Q: The target is the putative bacterial sulfur carrier protein CysO.

Target sequence: MAVEVRIPTILRTYTGGAKAVAGDGGTLAEVIDDVESRHPGLKARLVEEAGLRRFVNVYVNDEDVRFTGGLGAPTADGDVVVVLPAVAGGC

Starting binder: SRYVLLEYIPMLLSMLNPGASDKSIEDNAEKIYNELKKKYPGKSDLEILKILYPDDYEDIKKVI

The predicted pose of the binder on its target:
């Protein structure tokens, strides 16, 4: 069972209209690379040279990856990855 | 957050314009935000998000 990656609506053109895609990997970085191999163009919309894009964040099983290793955050089969805005200055 | 659109719009702009500077994204996001608040008077940021991007709203709602 792979990792489910939920894609923001604006990026559905890269997935053929699917809201979610499957990716294999033991870390978020590996999962994103696998997703890119299946849906070319997605990685550049999420990742830049310094890691996740400035205004982009990711949750793995409802945990903010900024606290679990960023792109190195561990993933396992059955996990759900959600791409969400980075909270700048929150409440 | 009551300002969820000010967090969401920069994400969209960054994804759509990978080469854009942080300042350009922030400036354009502020303009878009102000236009949305004018278009949807009396509606909260979350209500506007639900109207425009209901699937993304559902995912964001789970973590706020």
């Amino acid at each position: 069972m792979a990792v489910e990656v939920r894609i923001p609506t604006i990026l559905r053109t890269y997935t053929g209209g699917a809201k979610a895609v499957a990716g294999d990997g033991g870390t978020l970085a590996e999962v994103i690379d696998d997703v890119e191999s299946r849906h070319p163009g997605l990685k550049a919309r999420l990742v830049e040279e310094a890691g996740l894009r400035r205004f982009v964040n990711v949750y793995v099983n409802d945990e903010d990856v900024r606290f679990t290793g960023g792109l190195g955050a561990p993933t396992a089969d059955g996990d759900v990855v959600v791409v969400l805005p980075a909270v700048a200055g929150g409440c | 957050s009551r300002y969820v659109l000010l967090e969401y719009i920069p994400m969209l702009l960054s994804m759509l314009n990978p080469g854009a500077s942080d300042k350009s994204i922030e400036d354009n996001a502020e303009k878009i935000y102000n236009e949305l608040k004018k278009k949807y008077p009396g509606k909260s940021d979350l209500e506007i998000l639900k109207i425009l991007y209901p699937d993304d709203y559902e995912d964001i709602k789970k973590v706020i």

A: All structures and binding outcomes here are predicted rather than measured.

Q: What does Y8Q/P10I/L16M/I25L do? Binder Y8 grazes target P85, binder P10 and I25 touch target F55, and binder L16 meets target I10 and R45.

A: It is predicted to be damaging. The new side chains keep similar packing partners, but backbone hydrogen bonds to target R45 and R53 disappear, suggesting that the first helix sits less well.

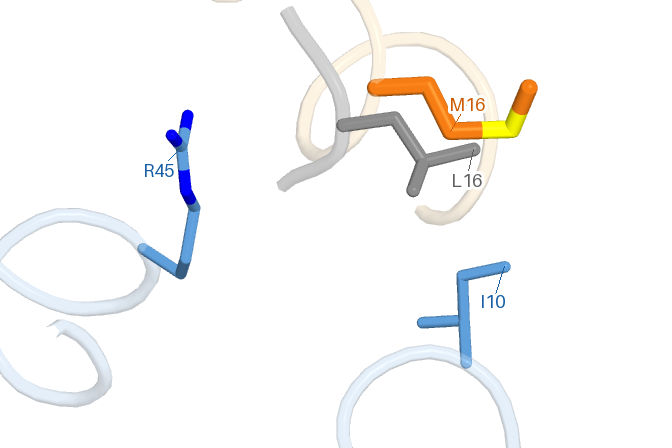
L16M beside target I10 and R45, with the old side chain gray, the new one orange and target residues blue. Here and below, any dashes link polar atoms that lie close in one sampled model; the text counts only contacts that most of the models share.

Q: And Y53T/D56V? Both original residues touch target T9; binder D56 hydrogen-bonds to its side chain and backbone and also contacts target P8.

A: This mutant is also predicted to be damaging. Binder T53 has no lasting contact, and V56 only brushes target L84. Valine's inability to replace those hydrogen bonds probably contributes.

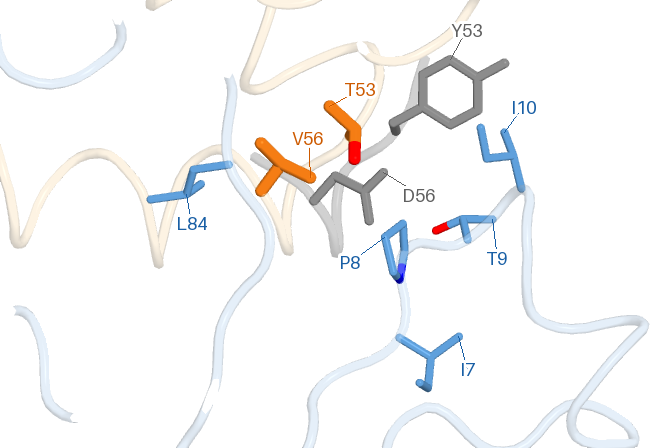
Y53T/D56V near target P8, T9 and L84.

Q: How about P18Y/D59M? Binder P18 meets target R45 and R53, while binder D59 forms a salt bridge with target R6 and touches V82.

A: The pair is predicted to be damaging. Methionine cannot keep the salt bridge, but the binder's placement is too uncertain to identify a cause.

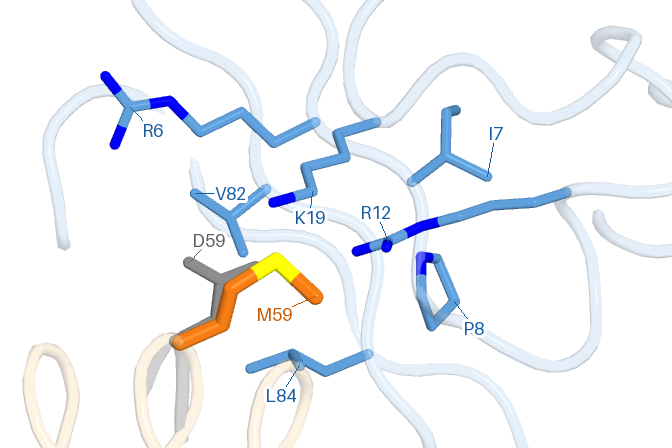
D59M near target R6 and V82.

Q: What of D22A/D56E/D59G/I60T? The original residues contact target R54/F55, P8/T9, R6/V82 and L84/P85, respectively.

A: The predicted effect is severely damaging, with no reliable binding arrangement. Removing salt bridges and hydrophobic bulk together may be responsible.

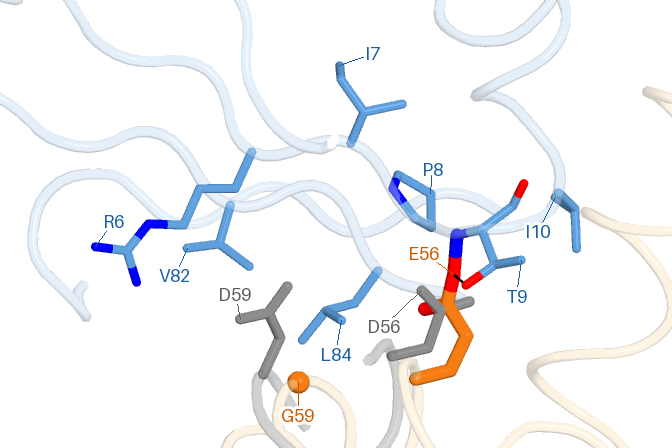
D56E/D59G near target R6, T9 and V82.

Q: And E7Y/Y53T/D55Y/D56T? Binder E7 touches target V87, binder Y53 and D56 meet target T9, and binder D55 pairs with target R12.

A: It is predicted to be very damaging, and its contacts are uncertain. Losing the acidic groups facing target T9 and R12 is one plausible reason.

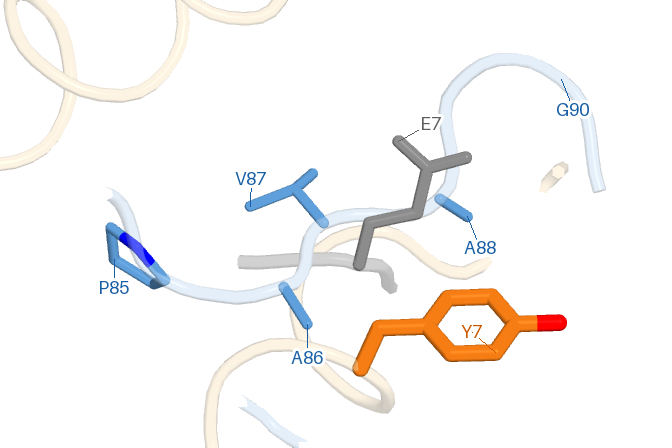
E7Y beside target V87 and A88.

Q: What happens with S14W/D59E? Binder S14 hydrogen-bonds to target R53 and touches F55; binder D59 pairs with target R6.

A: This is predicted to be damaging. Binder E59 keeps the salt bridge and W14 lies against target R45, R53 and F55, but binder M11 and M15 lose target V56. The bulky tryptophan may displace its helix.

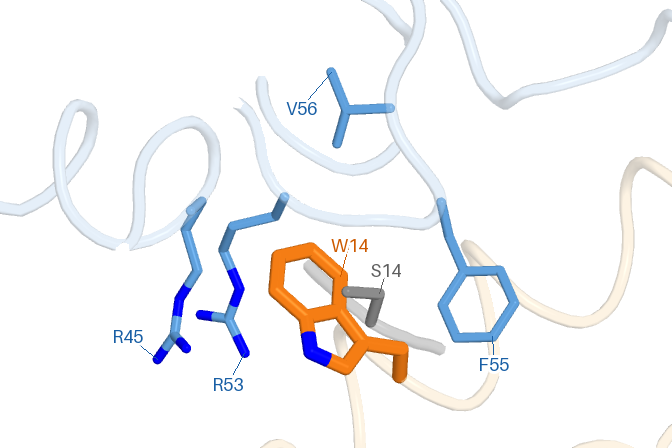
S14W among target R45, R53, F55 and V56.

Q: What about M15L alone? This first-helix methionine contacts target P8, L11, R45 and V56.

A: It is predicted to be tolerated, with no gain, so the starting design remains the running best. Leucine touches target I10, L11 and R45, suggesting that this patch accepts different hydrophobic shapes.

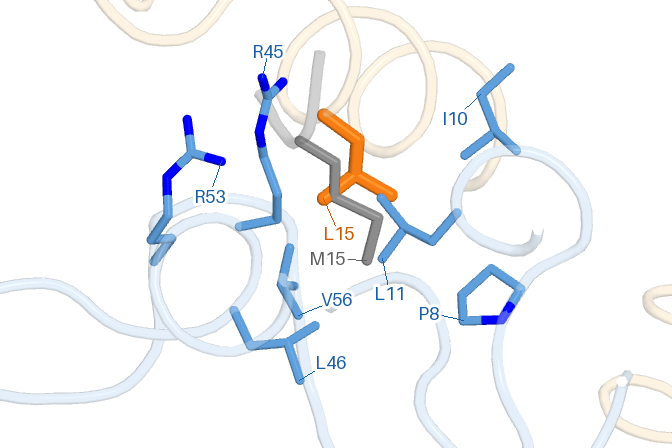
M15L near target I10, L11 and R45.

Q: And E7Q/Y8R/M11K/D56E? Binder M11 nestles against target V56, L84 and P85; the others lie by target V87, P85 and P8/T9.

A: These are predicted to be highly damaging together, leaving no dependable placement. A charged lysine in a hydrophobic patch is a likely liability, though its effect is not isolated.

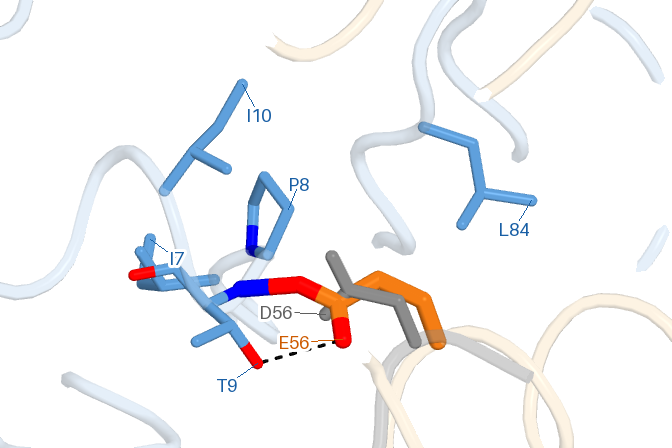
D56E near target P8 and T9.

Q: What does E7D do, shortening the first-helix side chain that touches target V87?

A: The substitution is predicted to be advantageous and enters the running best. Aspartate keeps that contact and adds a hydrogen bond to the backbone of target A88. Its shorter reach probably suits this loop.

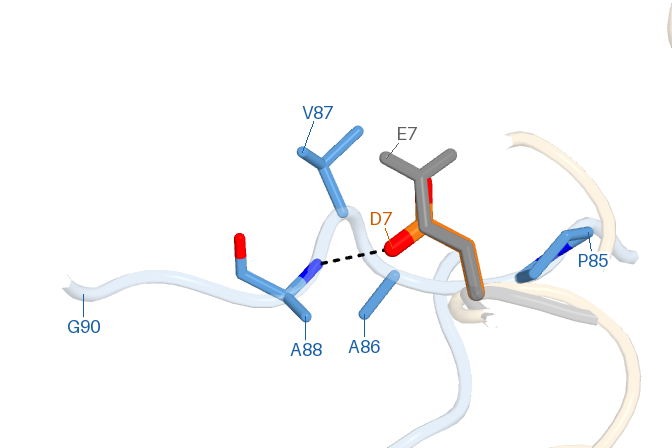
E7D beside target V87 and A88.

Q: From there, what about M11E/D55A? Binder M11 now touches target P8, L84 and P85, and binder D55 pairs with target R12 and K19.

A: The mutant is predicted to be severely damaging, with no trustworthy bound structure. Burying a charge and removing salt bridges could both contribute.

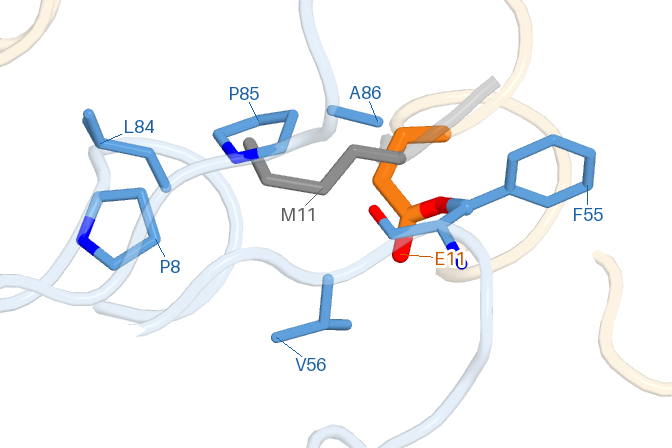
M11E among target P8, V56, L84 and P85.

Q: And P18Q/E26L/Y53I/D59W? The old residues meet target R45/R53, R54/F55, T9 and R6/V82, respectively.

A: The prediction is again very damaging. Binder Q18 hydrogen-bonds to the backbone of target A44. Binder L26 and W59 still pack but cannot form salt bridges with target R54 and R6, which may explain part of the loss.

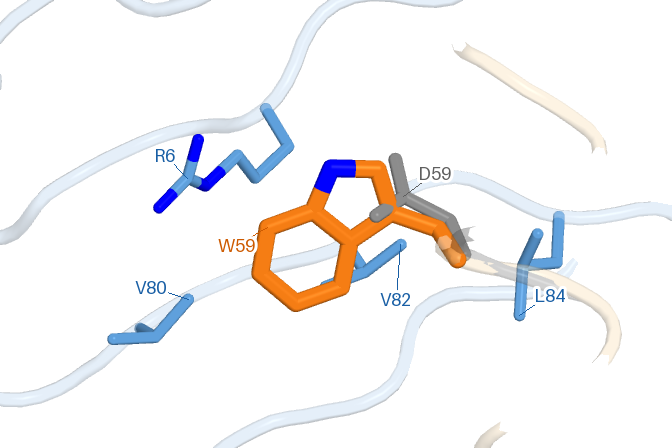
D59W near target R6 and V82.

Q: How does P10A/D59E fare? Binder P10 rests on target F55, and binder D59 meets target R6 and V82.

A: It is predicted to be advantageous, and both substitutions carry forward. Those contacts persist, binder S14 regains its backbone hydrogen bond to target R53, and binder D56 gains a salt bridge to target R12. Alanine may regularize the helix, or glutamate may reach more comfortably; their contributions cannot be separated.

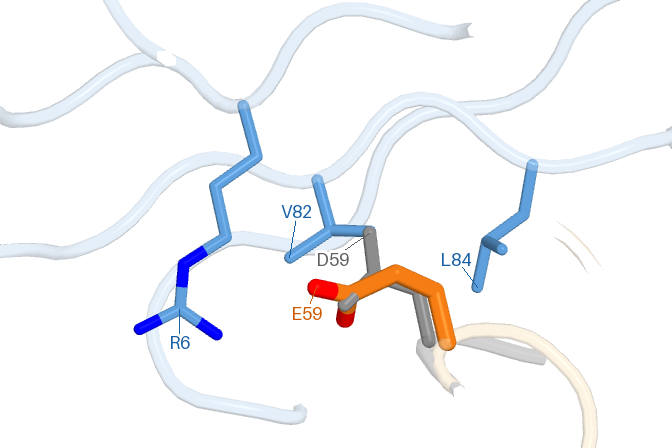
D59E near target R6, V82 and L84.

Q: What of D7W/E59Q? Binder D7 touches target V87, while binder E59 pairs with target R6.

A: These are predicted to be tolerated, leaving the running best unchanged. Tryptophan contacts target F55 and V87, and glutamine hydrogen-bonds to target R6. Added packing may offset the lost charge pairing.

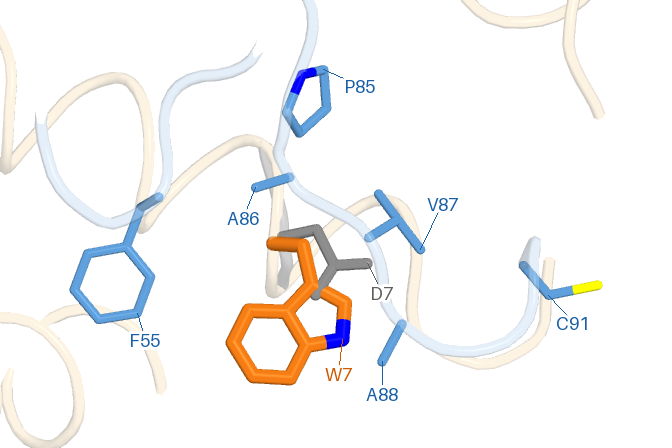
D7W near target F55 and V87.

Q: And M11F/M15I/K23S/I64Q? Binder M11 contacts target V56, L84 and P85, and binder M15 contacts target L11, R45 and V56. The other two have no consistent target partner.

A: Predicted to be advantageous, this mutant becomes the running best. Phenylalanine spans target P8, I10, V56 and P85, while isoleucine meets target I10, L11 and R45. Binder S23 and Q64 stay off the interface, so fuller hydrophobic packing is the likeliest explanation.

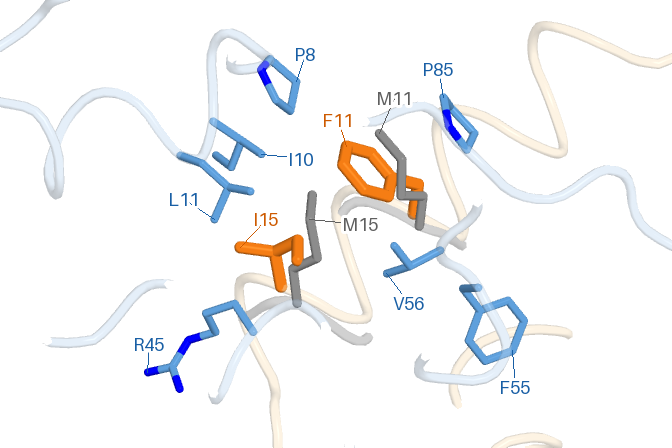
M11F/M15I among target P8, I10, L11, V56 and P85.

Q: What about F11R/E26D? Binder F11 occupies that patch, and binder E26 pairs with target R54 and touches F55.

A: Together they are predicted to be strongly damaging. Arginine hydrogen-bonds to the backbone of target F55 but leaves P8, I10 and V56, while the shorter aspartate loses steady contact. Either loss could matter.

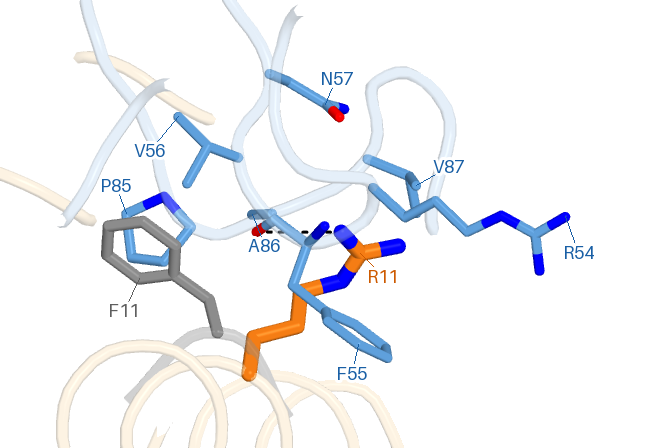
F11R near target F55, V56, P85 and A86.

Q: And D22F/I25L, in the second helix? Both old residues touch target F55, and the aspartate forms a salt bridge with target R54.

A: The predicted effect is damaging. Packing partners stay the same, so the missing salt bridge is a likely cause, although leucine's shape may contribute.

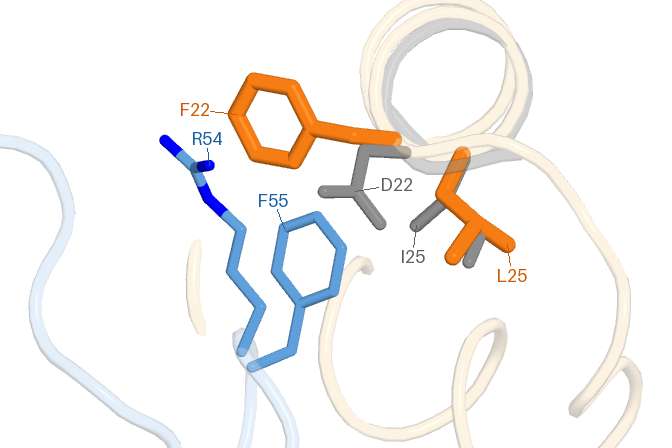
D22F/I25L beside target R54 and F55.

Q: What does the reversal I15M do? The isoleucine touches target I10, L11 and R45.

A: It is predicted to be tolerated, and the running best keeps isoleucine. Methionine reaches the same partners, hinting that the earlier gain owes more to M11F than to M15I.

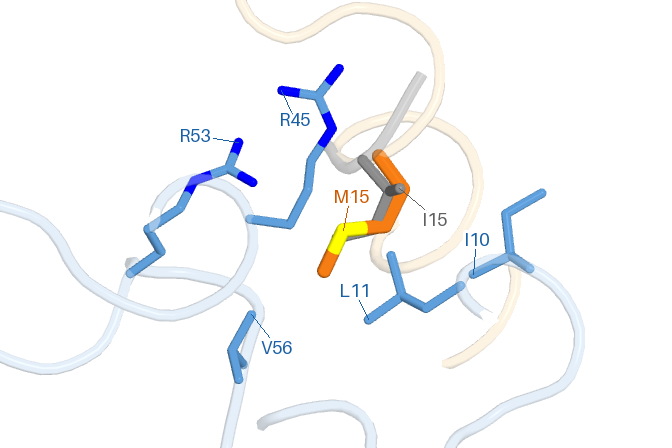
I15M near target I10, L11 and R45.

Q: How about D7P/I15Q/D22Y/E59D? The old residues contact target V87/A88, I10/L11/R45, R54/F55 and R6/V82, respectively.

A: This mutant is predicted to be severely damaging. Glutamine and tyrosine add hydrogen bonds to target R45 and E48, respectively, but the bond to target A88 and these positions' salt bridges vanish. Those losses, with a polar residue in a hydrophobic patch, probably outweigh the gains.

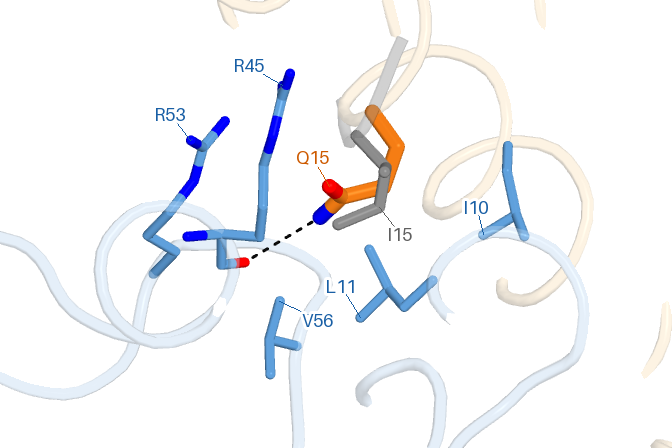
I15Q near target I10, L11 and R45.

Q: Which design is best overall?

A: The one carrying E7D/P10A/M11F/M15I/K23S/D59E/I64Q, which is predicted to bind far better than the start and has a confidently modelled interface.

Its sequence: SRYVLLDYIAFLLSILNPGASDSSIEDNAEKIYNELKKKYPGKSDLEILKILYPDDYEEIKKVQ

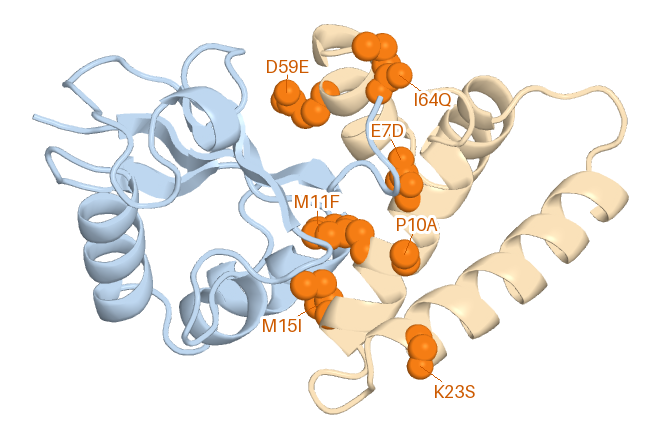
The final complex, with the target pale blue, the binder pale orange and substituted side chains as orange spheres.

Q: What does this target want from a binder?

A: The predictions favor a hydrophobic center: phenylalanine at binder position 11 against target P8, I10, V56 and P85, with isoleucine, methionine or leucine at binder position 15. Binder A10, S14 and I25 cover target F55.

Around this, they favor acidic binder residues: D22 and E26 facing target R54, D55 facing target R12 and K19, and E59 facing target R6, though glutamine there is tolerated alongside D7W. Aspartates at binder positions 7 and 56 supply hydrogen bonds to target A88 and T9, respectively.

They disfavor charge at binder position 11, great bulk at 14, and replacing the aspartates at 22, 55 or 56. These cautions come from combined substitutions, so each remains an inference.